# Side chain choices in a minibinder for a MerR family regulator

A tyrosine projects from one of the target's helices, and residues from two binder helices gather around its ring. The target is a MerR family transcriptional regulator from the Terrabacteria group, and the binder is a helical miniprotein of 64 residues.

Target sequence: MNYTIGQLSEMMNISTYTLRYYEKEGLLPFVKRNSNGIRVFDESDFEFLHVIHCLKKTGMSIKEIRTFIDWTKEGDASIQKRHDMFLERKREVDKQIAELELYRECIEFKCGYYQKALEAGSEDVHRNSDGPESKMPLGNLTKFNNRRNP

Starting binder: MKITVRELYDLVDQRYDSVVEQNAELGEEVAQLPIVQELSAIMDTLEEILIELKKNGIDDATIN

Predicted starting complex, target first:
């Protein structure tokens, strides 16, 4: 099924000016032109846009994404390169998840801390208590402060 | 000088390319420039006109 740029824009919630930019940067290499010279899109362009979104959200530049797209044109000769790239993207996603899990632990602790204080009417419920709702273990407190940003 | 809708589309498209190239250091943020958005909106309108002309059996039209 063929789509106009306006239809693609509505279906994917991506502006027409961004879609034109992506096509001209070589990210949508199979987009066709009809007899009037107007861009025509098909379902494979949706697949490329999905992959572009995932790669961007995991930290790849437009230039790096174009390199991947160019590798797809090489066919089987580039399978190893493409696989290695996605393995690295997976490692970056796993790192981001691990960082967010640390942040969630801190937030969850505070959610419990204040829920108990609200039920008691005071933070004094936590005075002289070492329970899991009153104190975060020292090891957890030092995890965030010891990290270095590359 | 008279210009067709298709010829105007091509001129706007060339200007779009030129502006993107002149601002290539912005990377994908170039698409957020007001001038890029305006050129794209003009192309959207011209595409709609060409589509409507085709529905009526007309290949192109002259703009006066």
């Amino acid at each position: 099924m063929n789509y106009t740029i306006g239809q693609l824009s509505e279906m994917m919630n991506i502006s027409t000016y961004t879609l034109r930019y992506y096509e001209k940067e070589g990210l949508l290499p199979f987009v066709k032109r009809n007899s009037n010279g107007i861009r025509v899109f098909d379902e494979s362009d949706f697949e490329f846009l999905h992959v572009i979104h995932c790669l961007k959200k995991t930290g790849m530049s437009i230039k790096e994404i174009r390199t991947f797209i160019d590798w797809t044109k090489e066919g089987d000769a580039s399978i190893q390169k493409r696989h290695d790239m996605f393995l690295e993207r997976k490692r970056e996603v796993d790192k981001q998840i691990a960082e967010l899990e640390l942040y969630r632990e801190c937030i969850e602790f505070k959610c419990g801390y204040y829920q108990k204080a609200l039920e008691a009417g005071s933070e004094d419920v936590h005075r002289n208590s070492d329970g899991p709702e009153s104190k975060m273990p020292l090891g957890n407190l030092t995890k965030f402060n010891n990290r270095r940003n590359p | 000088m008279k210009i067709t809708v298709r010829e105007l589309y091509d001129l706007v498209d060339q200007r779009y390319d030129s502006v993107v190239e002149q601002n290539a250091e912005l990377g994908e943020e170039v698409a957020q420039l007001p001038i890029v958005q305006e050129l794209s909106a003009i192309m959207d309108t011209l595409e709609e006109i060409l589509i409507e002309l085709k529905k009526n059996g007309i290949d192109d039209a002259t703009i006066n």

The structures and the effect of every substitution are inferred from computation, not measured.

That tyrosine is Y21. Near it, on the helical part of the target site, lie T16, Y17, R20 and K24, while S35, N36, G37 and I38 form a patch of loop and strand. Each step makes one substitution in the template, meaning the best design so far.

## 1. Position 47

The substitution is E to K in helix 3, where the glutamate forms a salt bridge with target R20 and rests against I38. The result is likely a poorer binder than the template. No reliable pose emerges, but placing a positive charge beside R20 is a plausible cause.

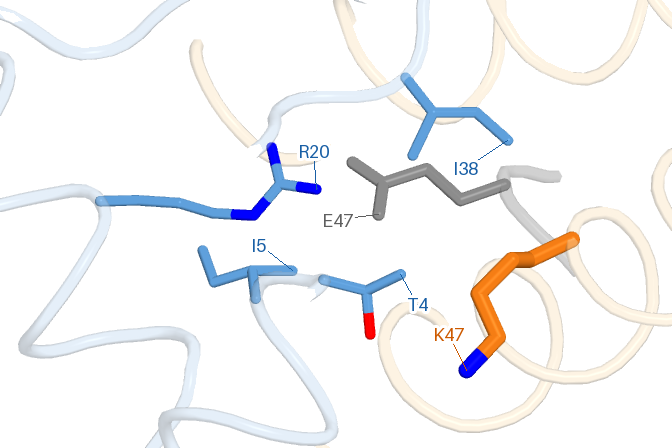
E to K at position 47, with the old side chain in gray, the new one in orange and target T4, I5, R20 and I38 in blue. In every panel, a dashed line is a polar contact in that particular model; a bond that most other predictions lack is treated as absent in the text.

## 2. Position 30

Binder V30, in helix 2, lies against target Y21. Introduced into the template, V to M at position 30 produces a predicted loss in binding. The complex is too uncertain to read contacts from, though the longer methionine may fit poorly beside the ring.

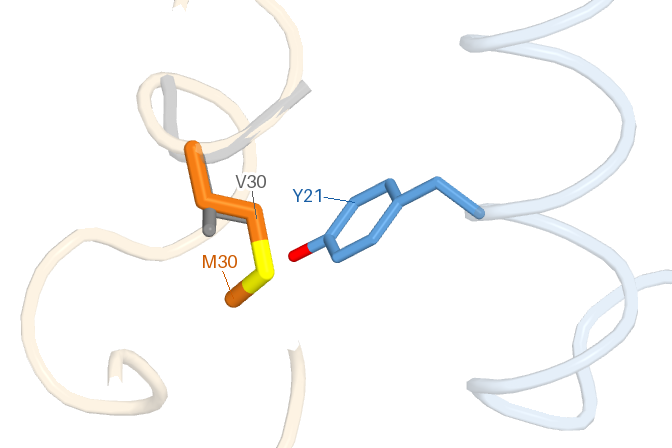
V to M at position 30, with target Y21.

## 3. Position 47

This step replaces binder E47, the partner of target R20 and I38, with tryptophan. With E to W in place, the binder is predicted to underperform the template by a wide margin. Its placement is again uncertain. Both replacements remove the carboxylate, which suggests that the salt bridge matters, and tryptophan's bulk may add to the cost.

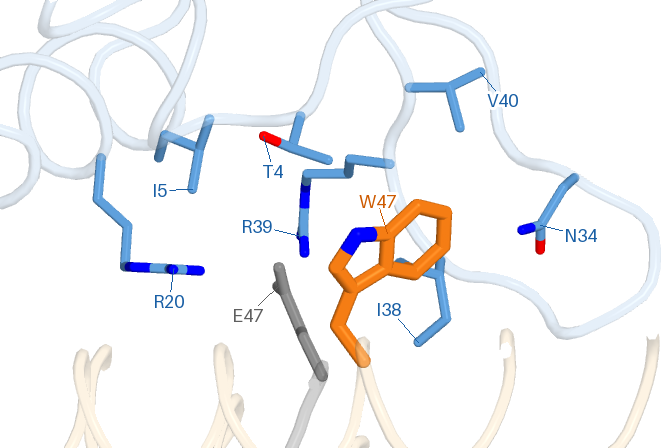
E to W at position 47, with target residues including R20, I38 and R39.

## 4. Position 10

Binder D10, in helix 1, has no consistent contact with the target. With D to R at position 10, binding would probably be improved, and this variant becomes the template.

The arginine hydrogen-bonds to the backbone of target S35. Nearby, binder R6 gains a hydrogen bond to target N36, and binder Y9 and L50 settle against I38 and N36 respectively. Target K24 loses its salt bridges to binder D13 and D17 and its contact with Y16. The benefit may come from removing the aspartate and reseating the helix as much as from arginine's own bond.

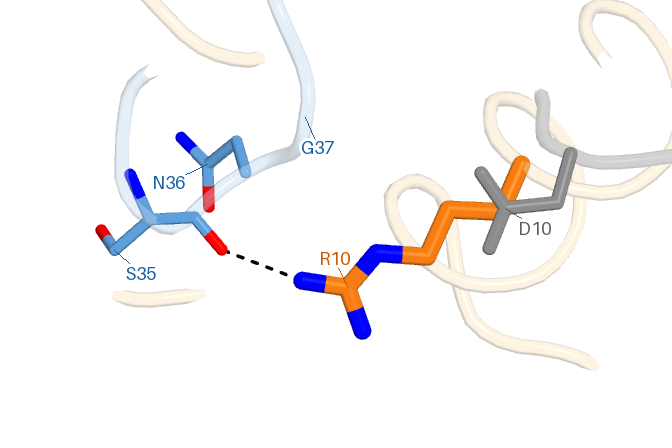
D to R at position 10, with target S35, N36 and G37.

## 5. Position 6

Binder R6, in helix 1, touches target N36 and hydrogen-bonds to it. R to K at position 6 gives a binder likely on par with the template, so arginine stays. Lysine makes the same contacts, suggesting that either long hydrogen-bond donor serves.

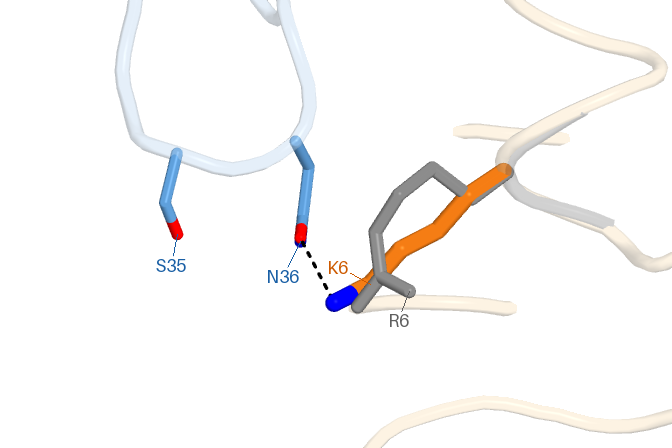
R to K at position 6, with target S35 and N36.

## 6. Position 21

Binder E21, in helix 1, only grazes target K24. E to D at position 21 produces a computed gain in binding and is carried forward. The aspartate forms a salt bridge with K24. Since the charge is unchanged, the shorter side chain probably holds its carboxylate in a better place to meet the lysine.

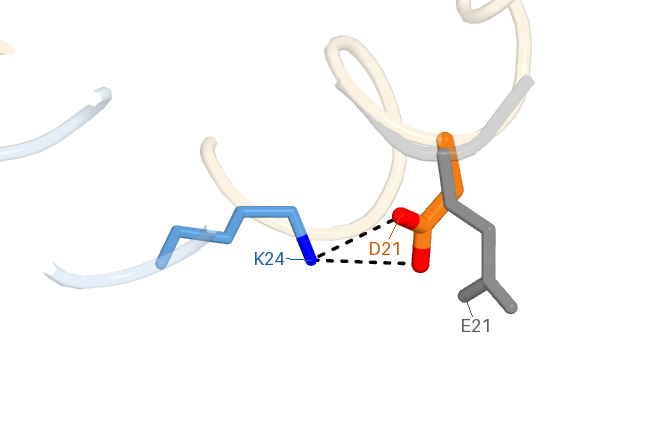
E to D at position 21, with target K24.

## 7. Position 44

In helix 3, binder D44 contacts target T16, hydrogen-bonds to it and forms a salt bridge with R20. With D to L in place, the modelled binder appears to underperform the template.

The pose shifts, leaving leucine against target G6. Binder D13 now pairs with R20, and binder Y16 bonds to T16 while giving up the backbone of Y21. Binder R10 loses S35, and binder D17 loses K24. The aspartate's polar contacts, which leucine cannot make, seem to keep the whole binder in register.

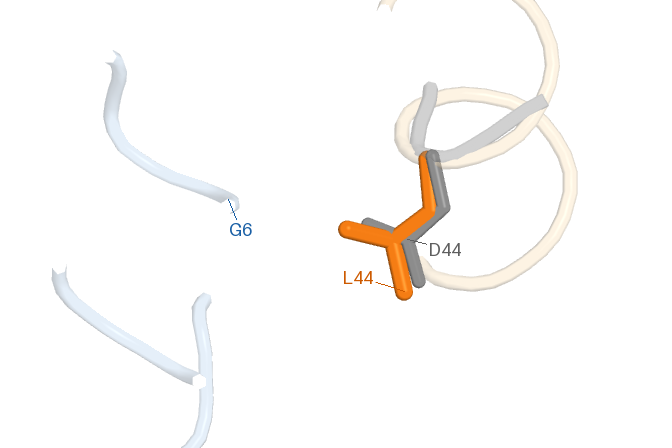
D to L at position 44, with target G6 and the old binder laid onto the new pose.

## 8. Position 31

Binder A31, in helix 2, touches target Y21. Changing A to T at position 31 would probably improve binding, and the template takes on the threonine. It reaches both Y17 and Y21 of the target, while binder E28 gains packing and a hydrogen bond with target Y22. The likeliest explanation is that a slightly larger, branched side chain fills spare room by Y17 and Y21.

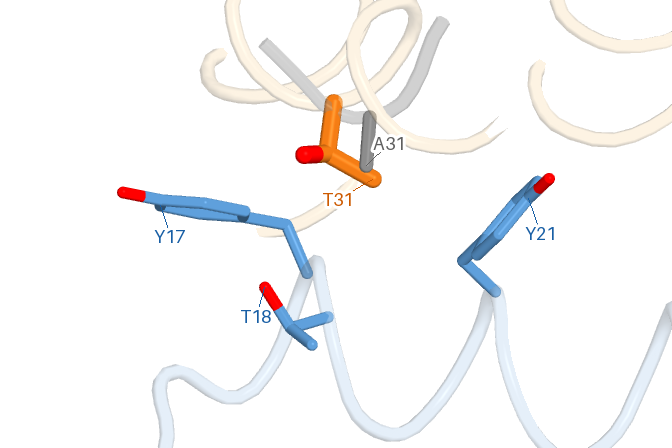
A to T at position 31, with target Y17, T18 and Y21.

## 9. Position 17

Binder D17, in helix 1, lies against target K24. D to N at position 17 likely leaves the binder level with the template and is not kept. Asparagine preserves the contact, and binder D21 comes close to the like-charged target E25. The aspartate no longer forms a salt bridge in this template, which may be why its charge is dispensable.

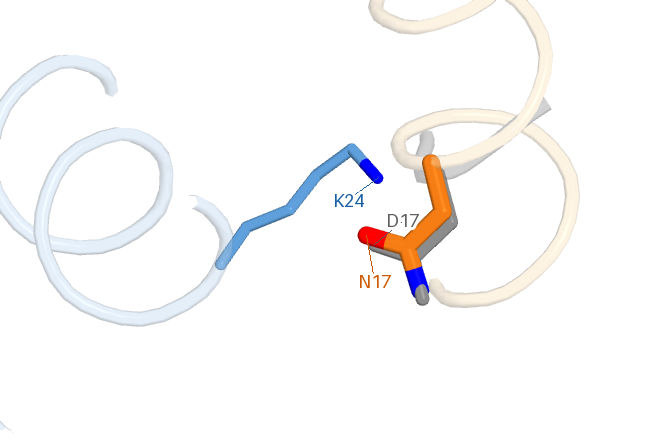
D to N at position 17, with target K24.

## 10. Position 20

Binder V20, in helix 1, nestles against target Y21 and K24. Introduced into the template, V to Y at position 20 produces a large predicted loss in binding.

Tyrosine keeps both contacts and reaches target E25 with a hydrogen bond. However, binder G27 loses its backbone hydrogen bond to Y21, and binder E28 loses its hold on Y22. The large ring probably pushes the neighboring loop and the start of helix 2 out of place.

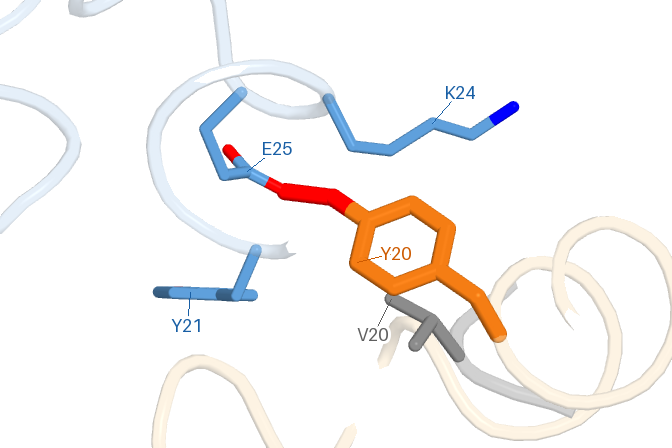
V to Y at position 20, with target Y21, K24 and E25.

## 11. Position 28

Binder E28, in helix 2, touches target Y21, Y22 and I62, hydrogen-bonds to Y22 and forms a salt bridge with K56. Its backbone also bonds to Y21. With E to L in place, the binder is predicted to match the template, which keeps glutamate. Leucine retains only the packing and backbone bond with Y21, so the other contacts seem to add little net benefit.

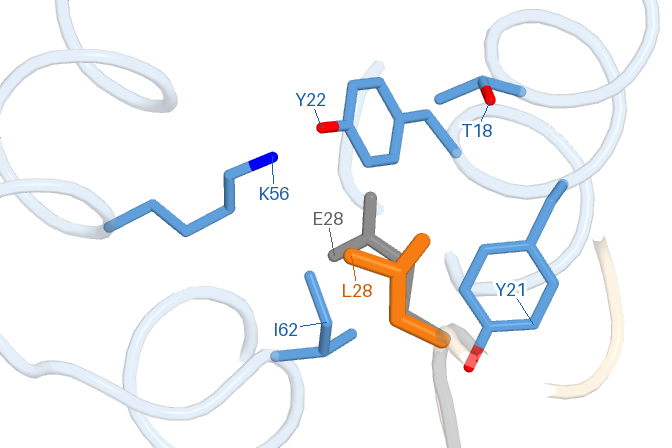
E to L at position 28, with target T18, Y21, Y22, K56 and I62.

## 12. Position 50

Binder L50, in helix 3, rests on target N36 and I38. If L to Y were made here, binding would probably be unaffected, so leucine remains. Tyrosine keeps both contacts and adds a hydrogen bond to N36, which may merely replace a bond to water.

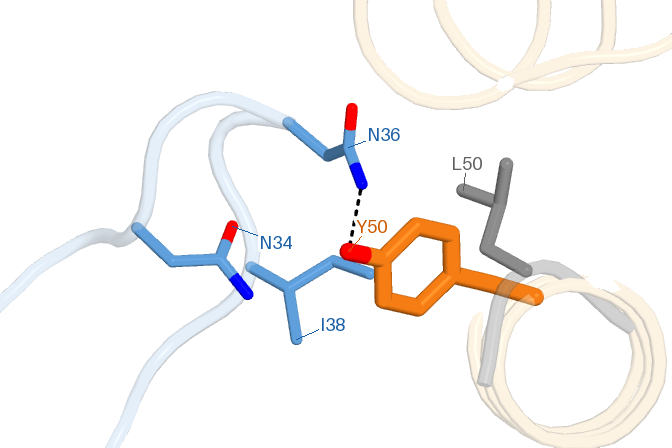
L to Y at position 50, with target N34, N36 and I38.

## 13. Position 9

Binder Y9, in helix 1, leans on target I38. Y to Q at position 9 makes what is likely a poorer binder than the template. Glutamine only brushes N36, G37 and I38, while binder R10 loses its bond to S35 and binder L50 leaves N36. The aromatic ring probably supplies hydrophobic packing that steadies this whole patch.

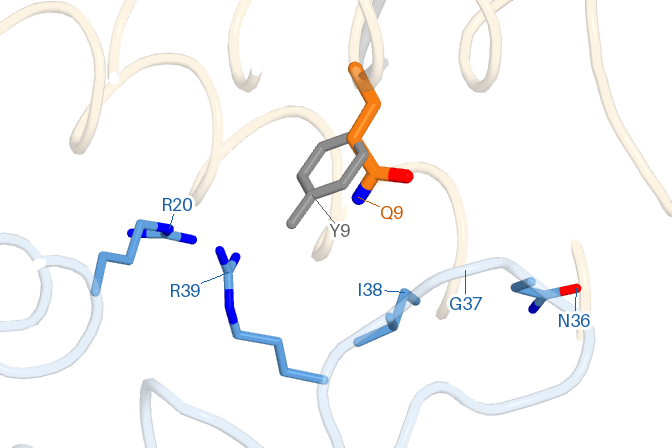
Y to Q at position 9, with target R20, N36, G37, I38 and R39.

## 14. Position 54

Binder K54, in helix 3, makes no lasting contact with the target. K to E at position 54 produces no net change in predicted binding and is set aside. Glutamate scarcely reaches target N36, so the position seems too peripheral for a charge reversal to matter.

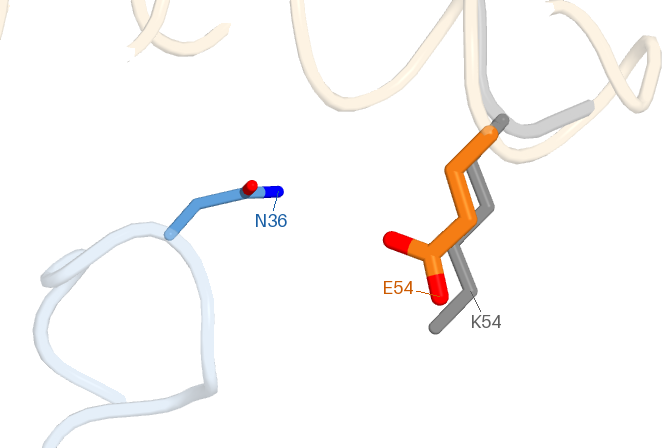
K to E at position 54, with target N36.

## 15. Position 6

R to K at position 6 recurs, now in a template carrying D21 and T31, where arginine still touches and hydrogen-bonds to target N36. With lysine in place, the modelled binder appears to match the template, and arginine is retained. Lysine again preserves both interactions. Binder L50 slips off target I38, at no evident cost.

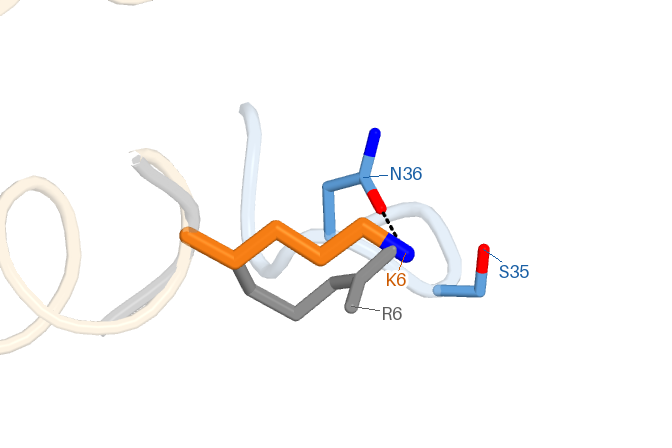
R to K at position 6, with target S35 and N36.

## 16. Position 30

The substitution is V to F, at the helix 2 valine that sits against target Y21. Binding would probably be severely compromised. Phenylalanine still touches Y21, so the contacts do not explain the drop. Taken with the methionine result, it suggests that this position suits a compact side chain.

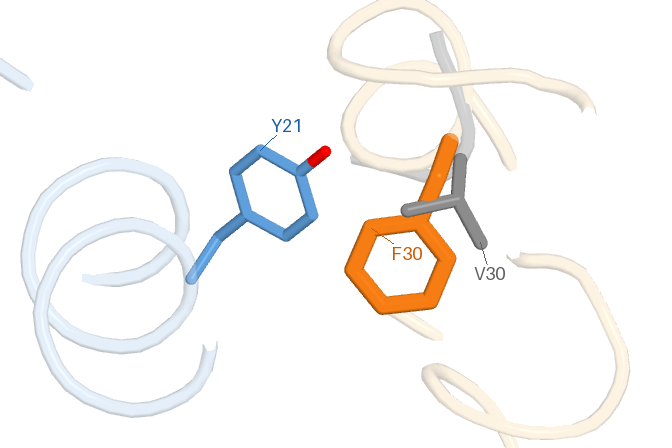
V to F at position 30, with target Y21.

## 17. Position 28

E to D at position 28 shortens the binder side chain that meets target Y21, Y22, K56 and I62. The variant is likely on par with the template and is not adopted. Aspartate loses Y22 but keeps the other interactions, including the salt bridge. All three residues tried here share the packing and backbone bond with Y21, which may be what counts.

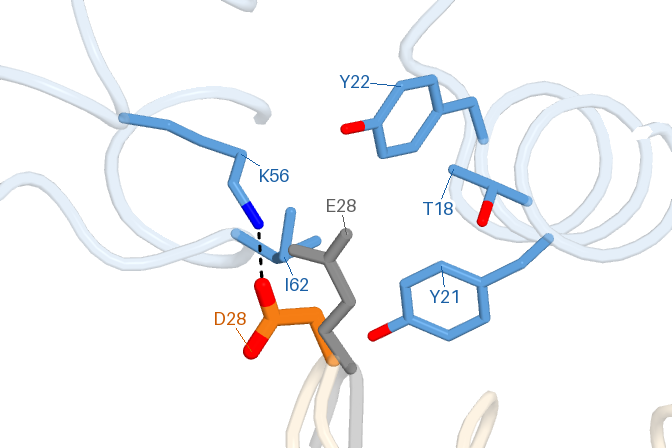
E to D at position 28, with target T18, Y21, Y22, K56 and I62.

## 18. Position 10

Binder R10 donates a hydrogen bond to the backbone of target S35. Introduced into the template, R to L at position 10 produces no net change in computed binding, so arginine stays. Leucine lacks that bond and only skims target N36 and G37. This suggests that the gain in step 4 comes mainly from removing aspartate, perhaps because of its charge or its poor helix propensity.

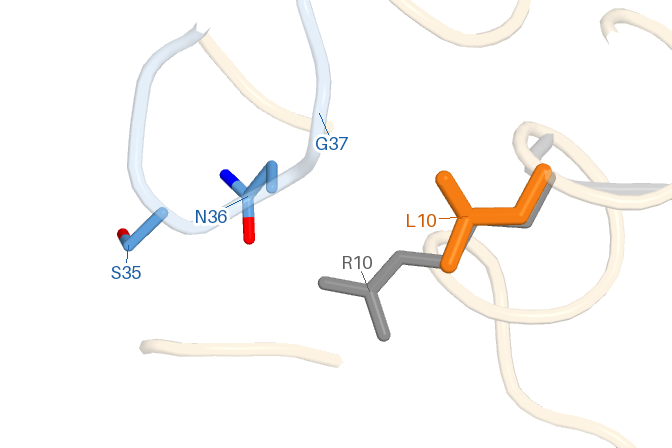
R to L at position 10, with target S35, N36 and G37.

## 19. Position 50

Binder L50 lies against target N36 and I38. With L to F in place, the binder is expected to match the template, which is left as it is. Phenylalanine keeps both contacts, and binder Y9 picks up target G37. Since leucine, tyrosine and phenylalanine fare alike, this spot probably has room for varied large side chains.

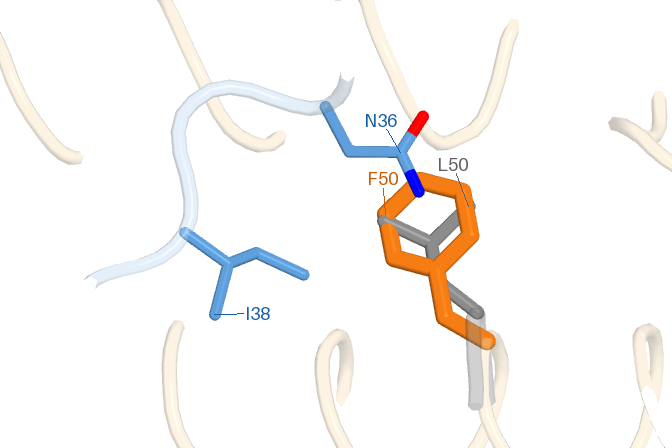
L to F at position 50, with target N36 and I38.

## The best design and what the target wants

The best design is the template from step 8, which combines D to R at position 10, E to D at position 21 and A to T at position 31. It ranks far above the start in predicted binding, and its interface is modelled with confidence.

Final binder: MKITVRELYRLVDQRYDSVVDQNAELGEEVTQLPIVQELSAIMDTLEEILIELKKNGIDDATIN

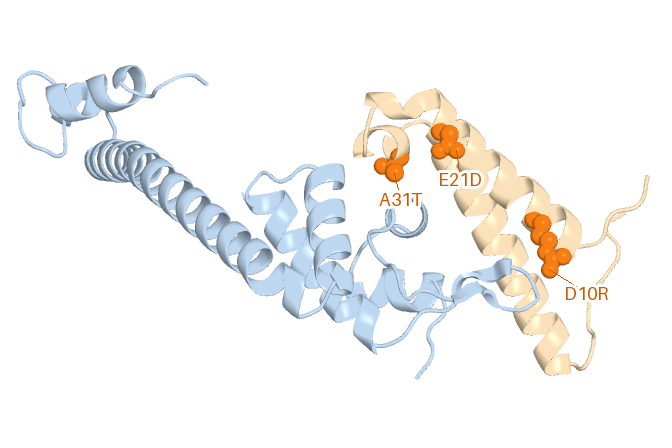
The final complex, with the target in pale blue, the binder in pale orange and the side chains that differ from the start as orange spheres.

Around target Y21 and Y17, the predictions favor compact, branched side chains: valine at binder positions 20 and 30, and threonine at 31. Binder G27 and E28 hydrogen-bond to Y21 through their backbones, and the side chain at 28 can vary. Beside target K24, aspartate is preferred to glutamate at binder position 21.

At target R20 and T16, the predictions favor acidic residues at binder positions 44 and 47. Binder Y16, Q37, S40 and M43 also contact this helical stretch, and binder D13 pairs with target R33 and R39, but no step tests these positions.

Over the target's loop and strand, the favored arrangement has binder Y9 against I38, with arginine or leucine in place of aspartate at position 10. There is latitude elsewhere in the binder: position 6 accepts arginine or lysine, 17 aspartate or asparagine, 50 leucine or an aromatic ring, and 54 either charge.

The predictions argue against extra bulk at binder positions 20 and 30, against giving up the acids at 44 and 47, and against trading the ring at 9 for a flexible polar side chain.